Mutating a minibinder against FMN-dependent NADH-azoreductase

The binder covered a largely hydrophobic surface of FMN-dependent NADH-azoreductase from Pseudomonadota, made of exposed β-strands and the helices beside them, including the C-terminal one. A short binder strand paired with a target strand, and the binder's second helix lay across the neighbouring face.

Target sequence: MEDAPLHLSPSHLAVFQGAAPPSAELGQDIAQGGVYIDELFAADLIIIGAPMYNFSIPSQLKGWLDRVLVAGRTFRYTEQGPEGLLPKGKKVFIVSTRGGVYTGNSPVAALDHQEGLLTAALHLIGLSDVTFVRAEGLALGEDAKAAALTQAKLAIGAIAA

Starting binder, 63 residues: SEEREKAKKEAKALLKKAFKNPNPPIILPISKKIKLEAFKAIVEFIVEYLENGDPEFAKKLRN

Structure prediction before any mutation:
């Protein structure tokens, strides 16, 4: 069972740019990031659980993102801008849950900093086939919660091979 | 049915892998060999887990 990655730090960035790791612990943590990247290259399908925490993604999910967005490994700079390096054809399914409702004509839609962040980060590395399986309104009472779960199950039922 | 029971077994194996890292996030890389119904079962379970998870996780959803 593996622990969450350490927070991205200036020492991590220095190592990504060619410095030797300053400690065995940081070296092991950098190696763990490489494992995350290897898993992405090998996978055909990726499921991400993304509950909304404070309008955004959980800190551990951000920690994972910080380790898979690596220039020279998962994207590269070109004259036309960054280009993702992951092979085409991979599919990502994000289970997006939230206590409130942020889609449709919601008056708080602009406060959703969860799904846009995930989409931008995944697109950067070449993961453009992203499907959100949403459950919203989970904190708005039992009827709203039941409706949210029904909608999520309908979306899941519609997933094609 | 036999096909449904096989799909359940596949879903359970992948869920054990997901819960090796019990704190959010859940990141589950999957090969294309998975049966569609097993894949759907995993996604459904994750929806239910995030909706009903342990009490400490539920506190984080109050925002």
């Amino acid at each position: 069972m593996e622990d969450a990655p350490l927070h991205l730090s200036p020492s991590h960035l220095a190592v990504f740019q060619g410095a030797a790791p300053p400690s065995a612990e940081l070296g092991q943590d950098i190696a763990q990031g490489g494992v995350y990247i290897d898993e992405l290259f090998a996978a055909d399908l990726i499921i991400i659980g993304a509950p909304m925490y404070n309008f955004s993604i959980p800190s551990q999910l951000k920690g994972w993102l910080d380790r898979v967005l690596v220039a020279g490994r998962t994207f590269r700079y070109t004259e036309q801008g960054p280009e993702g390096l992951l092979p085409k054809g991979k599919k990502v399914f994000i289970v997006s849950t939230r206590g409130g409702v942020y889609t449709g004509n919601s008056p708080v839609a602009a406060l959703d900093h969860q799904e846009g962040l995930l989409t931008a980060a995944l697109h950067l590395i070449g993961l453009s086939d992203v499907t959100f399986v949403r459950a919203e309104g989970l904190a708005l009472g039992e009827d709203a919660k039941a409706a949210a779960l029904t909608q999520a199950k309908l979306a899941i039922g519609a997933i094609a091979a | 049915s036999e096909e449904r029971e096989k799909a359940k077994k596949e879903a359970k194996a992948l869920l054990k892998k997901a819960f090796k890292n019990p704190n959010p996030p859940i990141i589950l890389p999957i090969s294309k060999k998975i049966k569609l119904e097993a894949f759907k079962a995993i996604v459904e379970f994750i929806v239910e887990y995030l909706e009903n998870g342990d009490p400490e996780f539920a506190k984080k959803l109050r925002n």

All structures and binding effects described here came from a predictive model, and none was measured in a laboratory. Each design was made by mutating the baseline, the best binder so far, and was compared with it.

Design 1. P29A+E44K+V47I was predicted to give a gain in affinity. Binder I47 kept the old valine's contact with target V95 and reached I156 in place of A152. Binder position 44 gave up a salt bridge with target K153 to rest against I156, while A29 touched target E39 as the proline had. A larger hydrophobe may have filled the site better, and alanine generally suits a strand better than proline, but no single mutation could be credited. All three were carried forward.

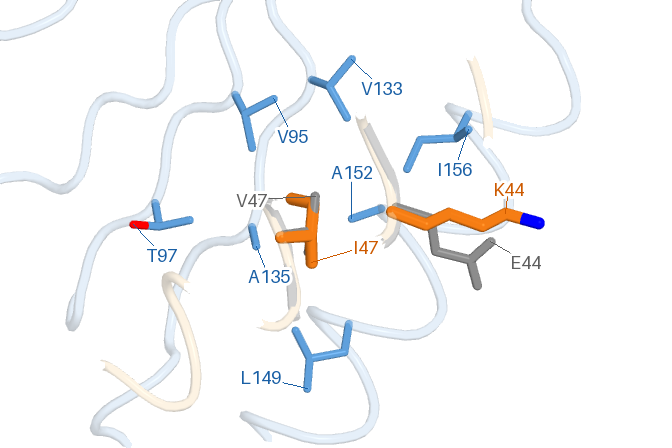
Binder V47I and E44K near target V95, A152 and I156, with old side chains in gray, new ones in orange and target residues in blue. Each close-up shows one of several predicted models, with close polar atoms joined by dashes; the text follows the consensus of the predictions, so the two can differ.

Design 2. I34S+K40E+I46S greatly weakened predicted binding, and the model could not place the binder with confidence. In the baseline, binder I34 had covered target L45, I46 had covered target V95, and K40 had lain against target I156 and G157, hydrogen bonding to the G157 backbone. Serines offer little hydrophobic surface and glutamate cannot donate that bond, so any of the three could have contributed. The baseline stayed.

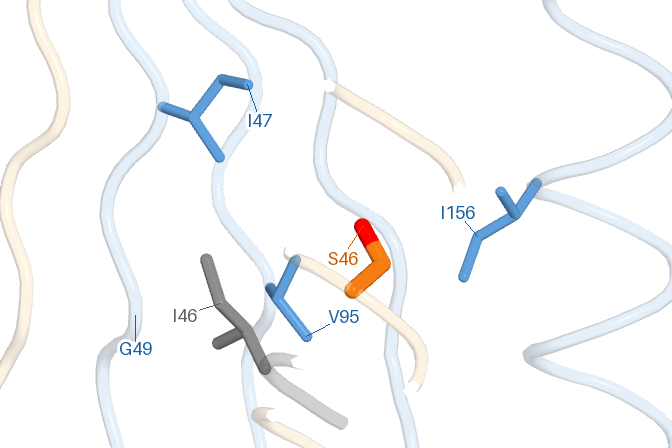
Binder I46S near target I47, G49, V95 and I156.

Design 3. Following A41I, the binder was expected to hold the target more tightly. Neither alanine nor isoleucine at this position in the binder's second helix made a steady target contact, so the contacts did not explain the gain. Better packing within the binder was one untested possibility. A41I joined the baseline.

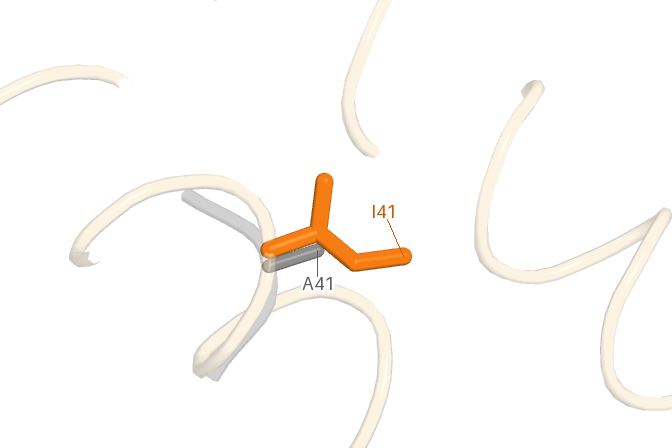
Binder A41I, with no target residue close enough to be drawn.

Design 4. Predicted affinity after I27F was sharply reduced. On the binder's strand, isoleucine had nestled against target I48 and W64. Phenylalanine kept these contacts and added target I46, while elsewhere binder I42 lost touch with target I47 and the second helix gained contacts with target A135 and L138. The rigid ring may have fitted poorly and shifted the binder, despite touching more of the target. I27 was retained.

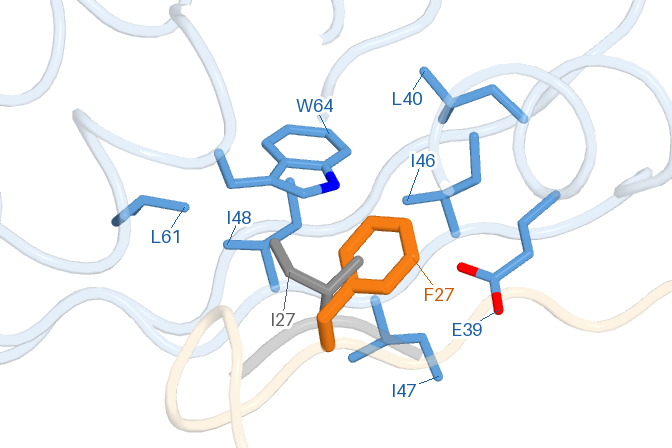
Binder I27F among target I46, I48, L61 and W64.

Design 5. The predicted effect of P24L was stronger binding. Proline, in the loop before the binder's strand, had only grazed target Q60, whereas leucine lay against D3 and A4 near the target's N-terminus. Binder P25 also gained a contact with target L61, although I27 lost its contact with target I48. The longer side chain and freer backbone probably let the loop settle onto more surface. P24L was carried forward.

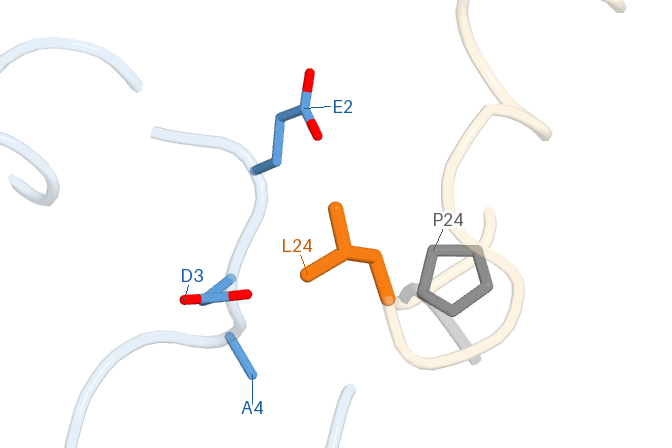
Binder P24L beside target E2, D3 and A4.

Design 6. With I34R introduced, binding was predicted to weaken severely. Isoleucine, in the loop after the binder's strand, had covered target L45. Arginine found no stable partner, and binder S31 came away from target A42. A charged, flexible side chain seemed a poor cover for this hydrophobic spot, and the mutation was dropped.

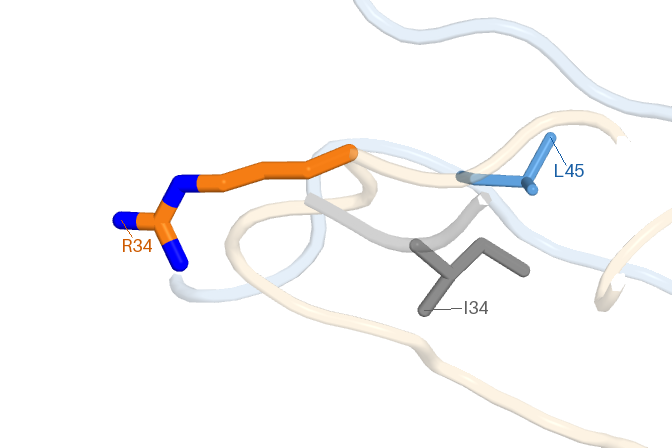
Binder I34R beside target L45.

Design 7. N23D+V43L+K44E probably made no real difference to predicted affinity. Binder position 23 only brushed target Q60 in either form, and position 44 stayed against target I156. Binder V43 had touched target I47, V133 and I156, but leucine kept only I156. New contacts elsewhere, including binder L28 with target I47 and binder I47 with target A152, may have compensated. The baseline was kept.

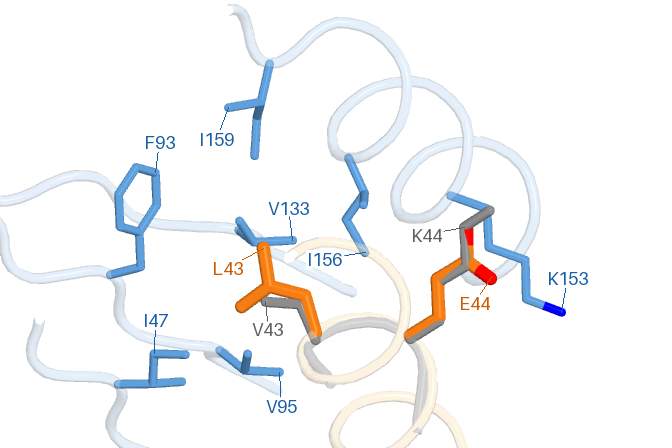
Binder V43L and K44E near target I47, V133, K153 and I156.

Design 8. L28H+A29E+F39Y weakened computed binding by a wide margin and left no reliable bound arrangement. Previously, binder L28 had paired through its backbone with target I47, A29 had touched target E39, and F39 had sat among target L45, I47, F93 and I159. Glutamate beside glutamate could repel, and the tyrosine hydroxyl or the histidine could be costly to bury. These explanations could not be separated, and none of the mutations was kept.

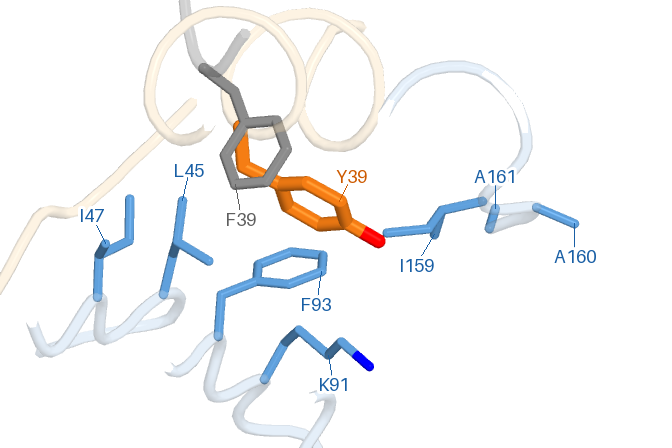
Binder F39Y among target L45, I47, F93 and I159.

Design 9. Following K20P, the binder was expected to bind less tightly. Lysine, in the binder's first helix, had formed a salt bridge with target E2, while proline merely skimmed target M1. Losing the charge pair may have mattered, as may proline's tendency to disturb helices. K20 stayed.

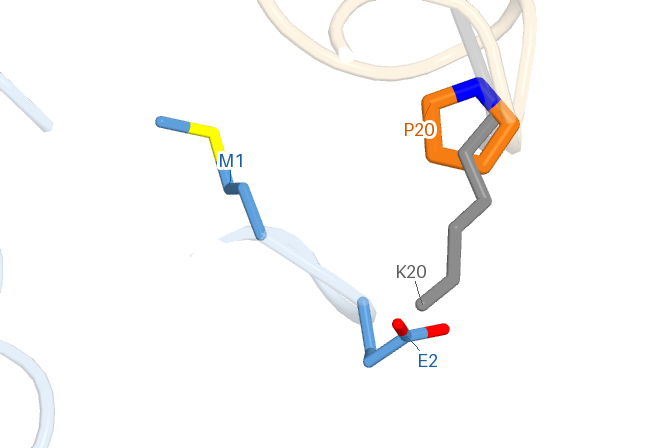
Binder K20P near target M1 and E2.

Design 10. Modelled affinity after K44E was essentially unchanged. Glutamate kept the lysine's contact with target I156 and also touched K153, without restoring the starting salt bridge. This helix position apparently accepted either charge, which suggested that the gain in design 1 owed more to P29A, V47I or both. The baseline kept K44.

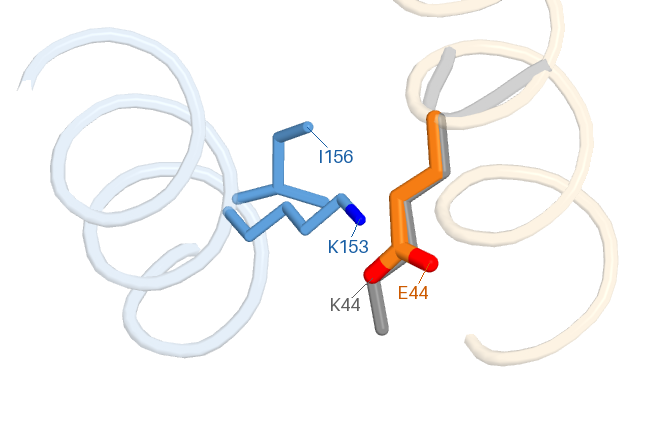
Binder K44E beside target K153 and I156.

Design 11. The computed effect of I30W was much weaker binding. Like isoleucine, tryptophan on the binder's strand made backbone hydrogen bonds with target D44 and L45 and leaned on L45. It also reached target I47, while binder A29 and S31 lost their contacts with target E39 and A42. The broad, rigid indole was plausibly too bulky to sit comfortably here. I30 was retained.

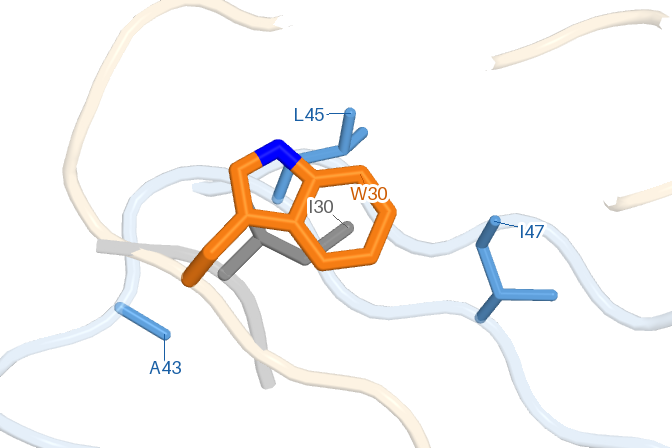
Binder I30W near target A43, L45 and I47.

Design 12. With L50T introduced, binding was predicted to stay about the same. Leucine, late in the binder's second helix, had touched target G49, P51 and T97. Threonine lost G49, kept the others and hydrogen bonded to T97, perhaps making up for its smaller surface. The salt bridge from binder E48 to target K153 also disappeared at no evident net cost. The baseline stayed.

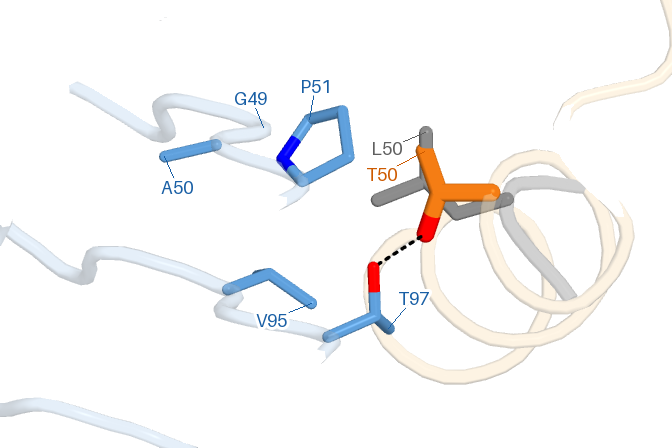
Binder L50T near target G49, P51 and T97.

Design 13. E51D gave no real change in modelled affinity. The shorter aspartate lost the glutamate's contact with target L149 but preserved the salt bridge with target K145. Either acid could evidently reach the lysine from this part of the binder's helix, and the L149 contact seemed dispensable. E51 was kept.

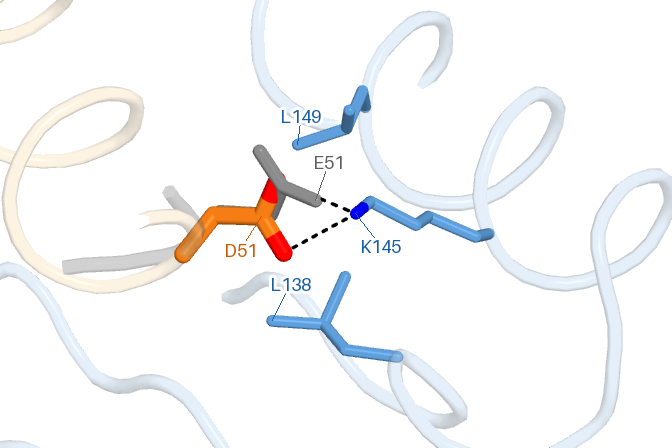
Binder E51D near target L138, K145 and L149.

Design 14. I30M left predicted binding about where it was. Methionine preserved the backbone pairing with target D44 and L45, still touched L45 and added target I47, while binder K32 gained a hydrogen bond to target D44. Binder A29 and S31 lost the same contacts as with tryptophan, so those losses alone could not explain design 11. A flexible hydrophobe seemed to adapt where a large ring could not. The baseline was unchanged.

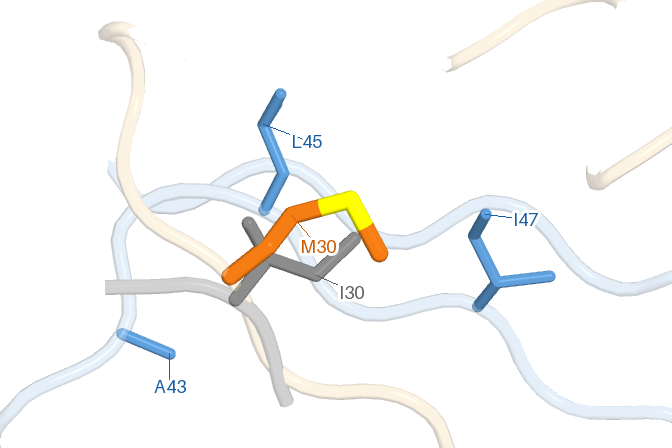
Binder I30M near target A43, L45 and I47.

Design 15. Following I30G+L50V+E51V, the binder was expected to bind far less tightly. Glycine lost the backbone hydrogen bonds with target D44 and L45 and the packing against L45. Binder V50 still touched target P51 and T97 but not G49, and V51 traded the salt bridge with target K145 for hydrophobic contact with L138, alongside L149. A loosened strand was a plausible cause, though the lost charge could also have contributed. The set was discarded.

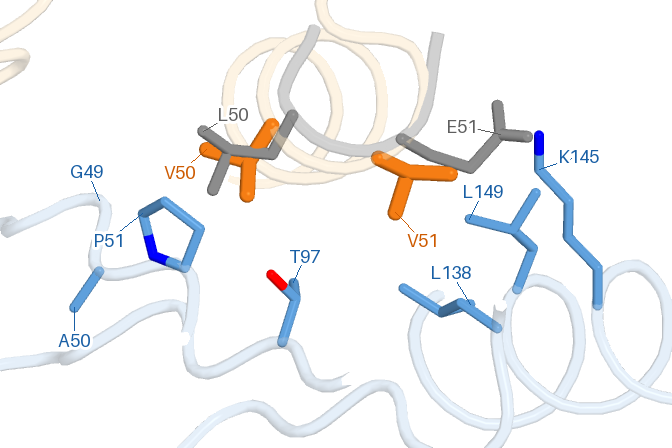
Binder L50V and E51V near target P51, T97, L138, K145 and L149.

Design 16. Computed affinity after I30A was reduced. Alanine maintained the backbone pairing with target D44 and L45 but no longer packed against L45. The changes at neighbouring binder residues resembled those with the tolerated methionine, pointing to the missing side-chain contact as the likely cost. Position 30 appeared to need a medium-sized hydrophobe, and I30 stayed.

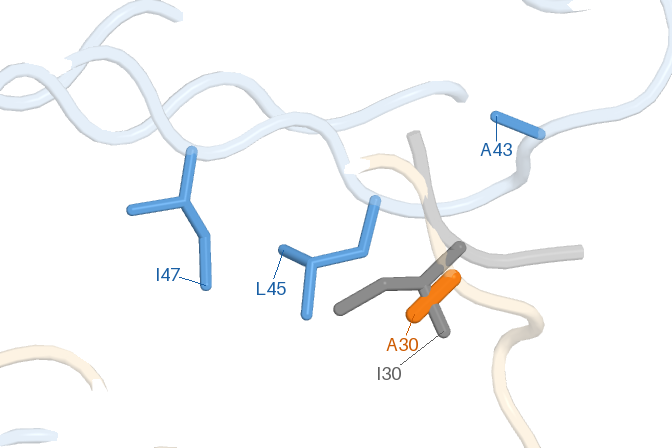
Binder I30A near target A43, L45 and I47.

Design 17. The predicted effect of L28F+E48L+L50R was weaker binding. Binder F28 kept the backbone bond to target I47 and added packing against it. L48 exchanged a salt bridge with target K153 for contact with L149, and R50 kept target P51 but lost G49 and T97. Since that salt bridge had vanished harmlessly in design 12, a poorly fitting arginine was a reasonable suspect, though it was never tested alone. The baseline was kept.

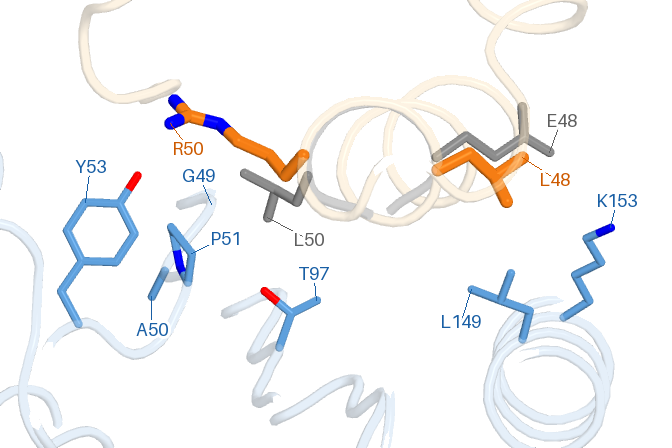
Binder L50R and E48L near target P51, T97, L149 and K153.

Design 18. With L28I introduced, binding was predicted to remain much the same. Both residues met target I47 through a backbone hydrogen bond, without steady side-chain packing. Swapping one aliphatic isomer for another probably left the strand pairing undisturbed. L28 was retained.

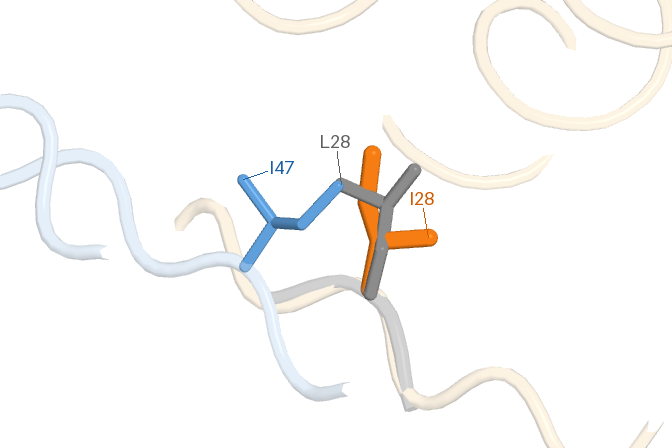
Binder L28I beside target I47.

The best binder overall was design 5, which carried P24L+P29A+A41I+E44K+V47I. Its predicted binding was far better than that of the starting binder, and its interface was modelled with confidence.

Final binder: SEEREKAKKEAKALLKKAFKNPNLPIILAISKKIKLEAFKIIVKFIIEYLENGDPEFAKKLRN

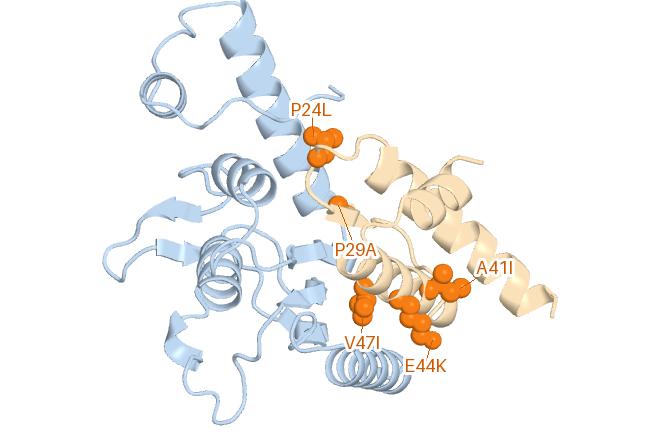
The whole final complex, with the target in pale blue, the binder in pale orange and side chains that differ from the start as orange spheres.

The predictions favored a binder whose strand paired with the target's, through backbone hydrogen bonds from binder positions 26, 28 and 30 to target G49, I47, L45 and D44. Around that pairing they favored moderately sized aliphatic side chains: isoleucine at 27 against target W64, isoleucine or methionine at 30 and isoleucine at 34 over target L45, and leucine at 24 against target D3 and A4. Binder F39, V43, I46 and I47 covered the hydrophobic face formed by target L45, I47, F93, V95, V133 and I156, although none of these binder positions was tested alone. Isoleucine at 41 was favored without any steady target contact.

At the edges, the models preferred lysine to proline at binder position 20, near target E2, and accepted either acid at 51 opposite target K145, either charge at 44, and leucine or threonine at 50. They disfavored phenylalanine at 27, tryptophan or alanine at 30 and arginine at 34. Combinations that put polar groups on the hydrophobic face, or included glycine in the strand, also fared badly in prediction.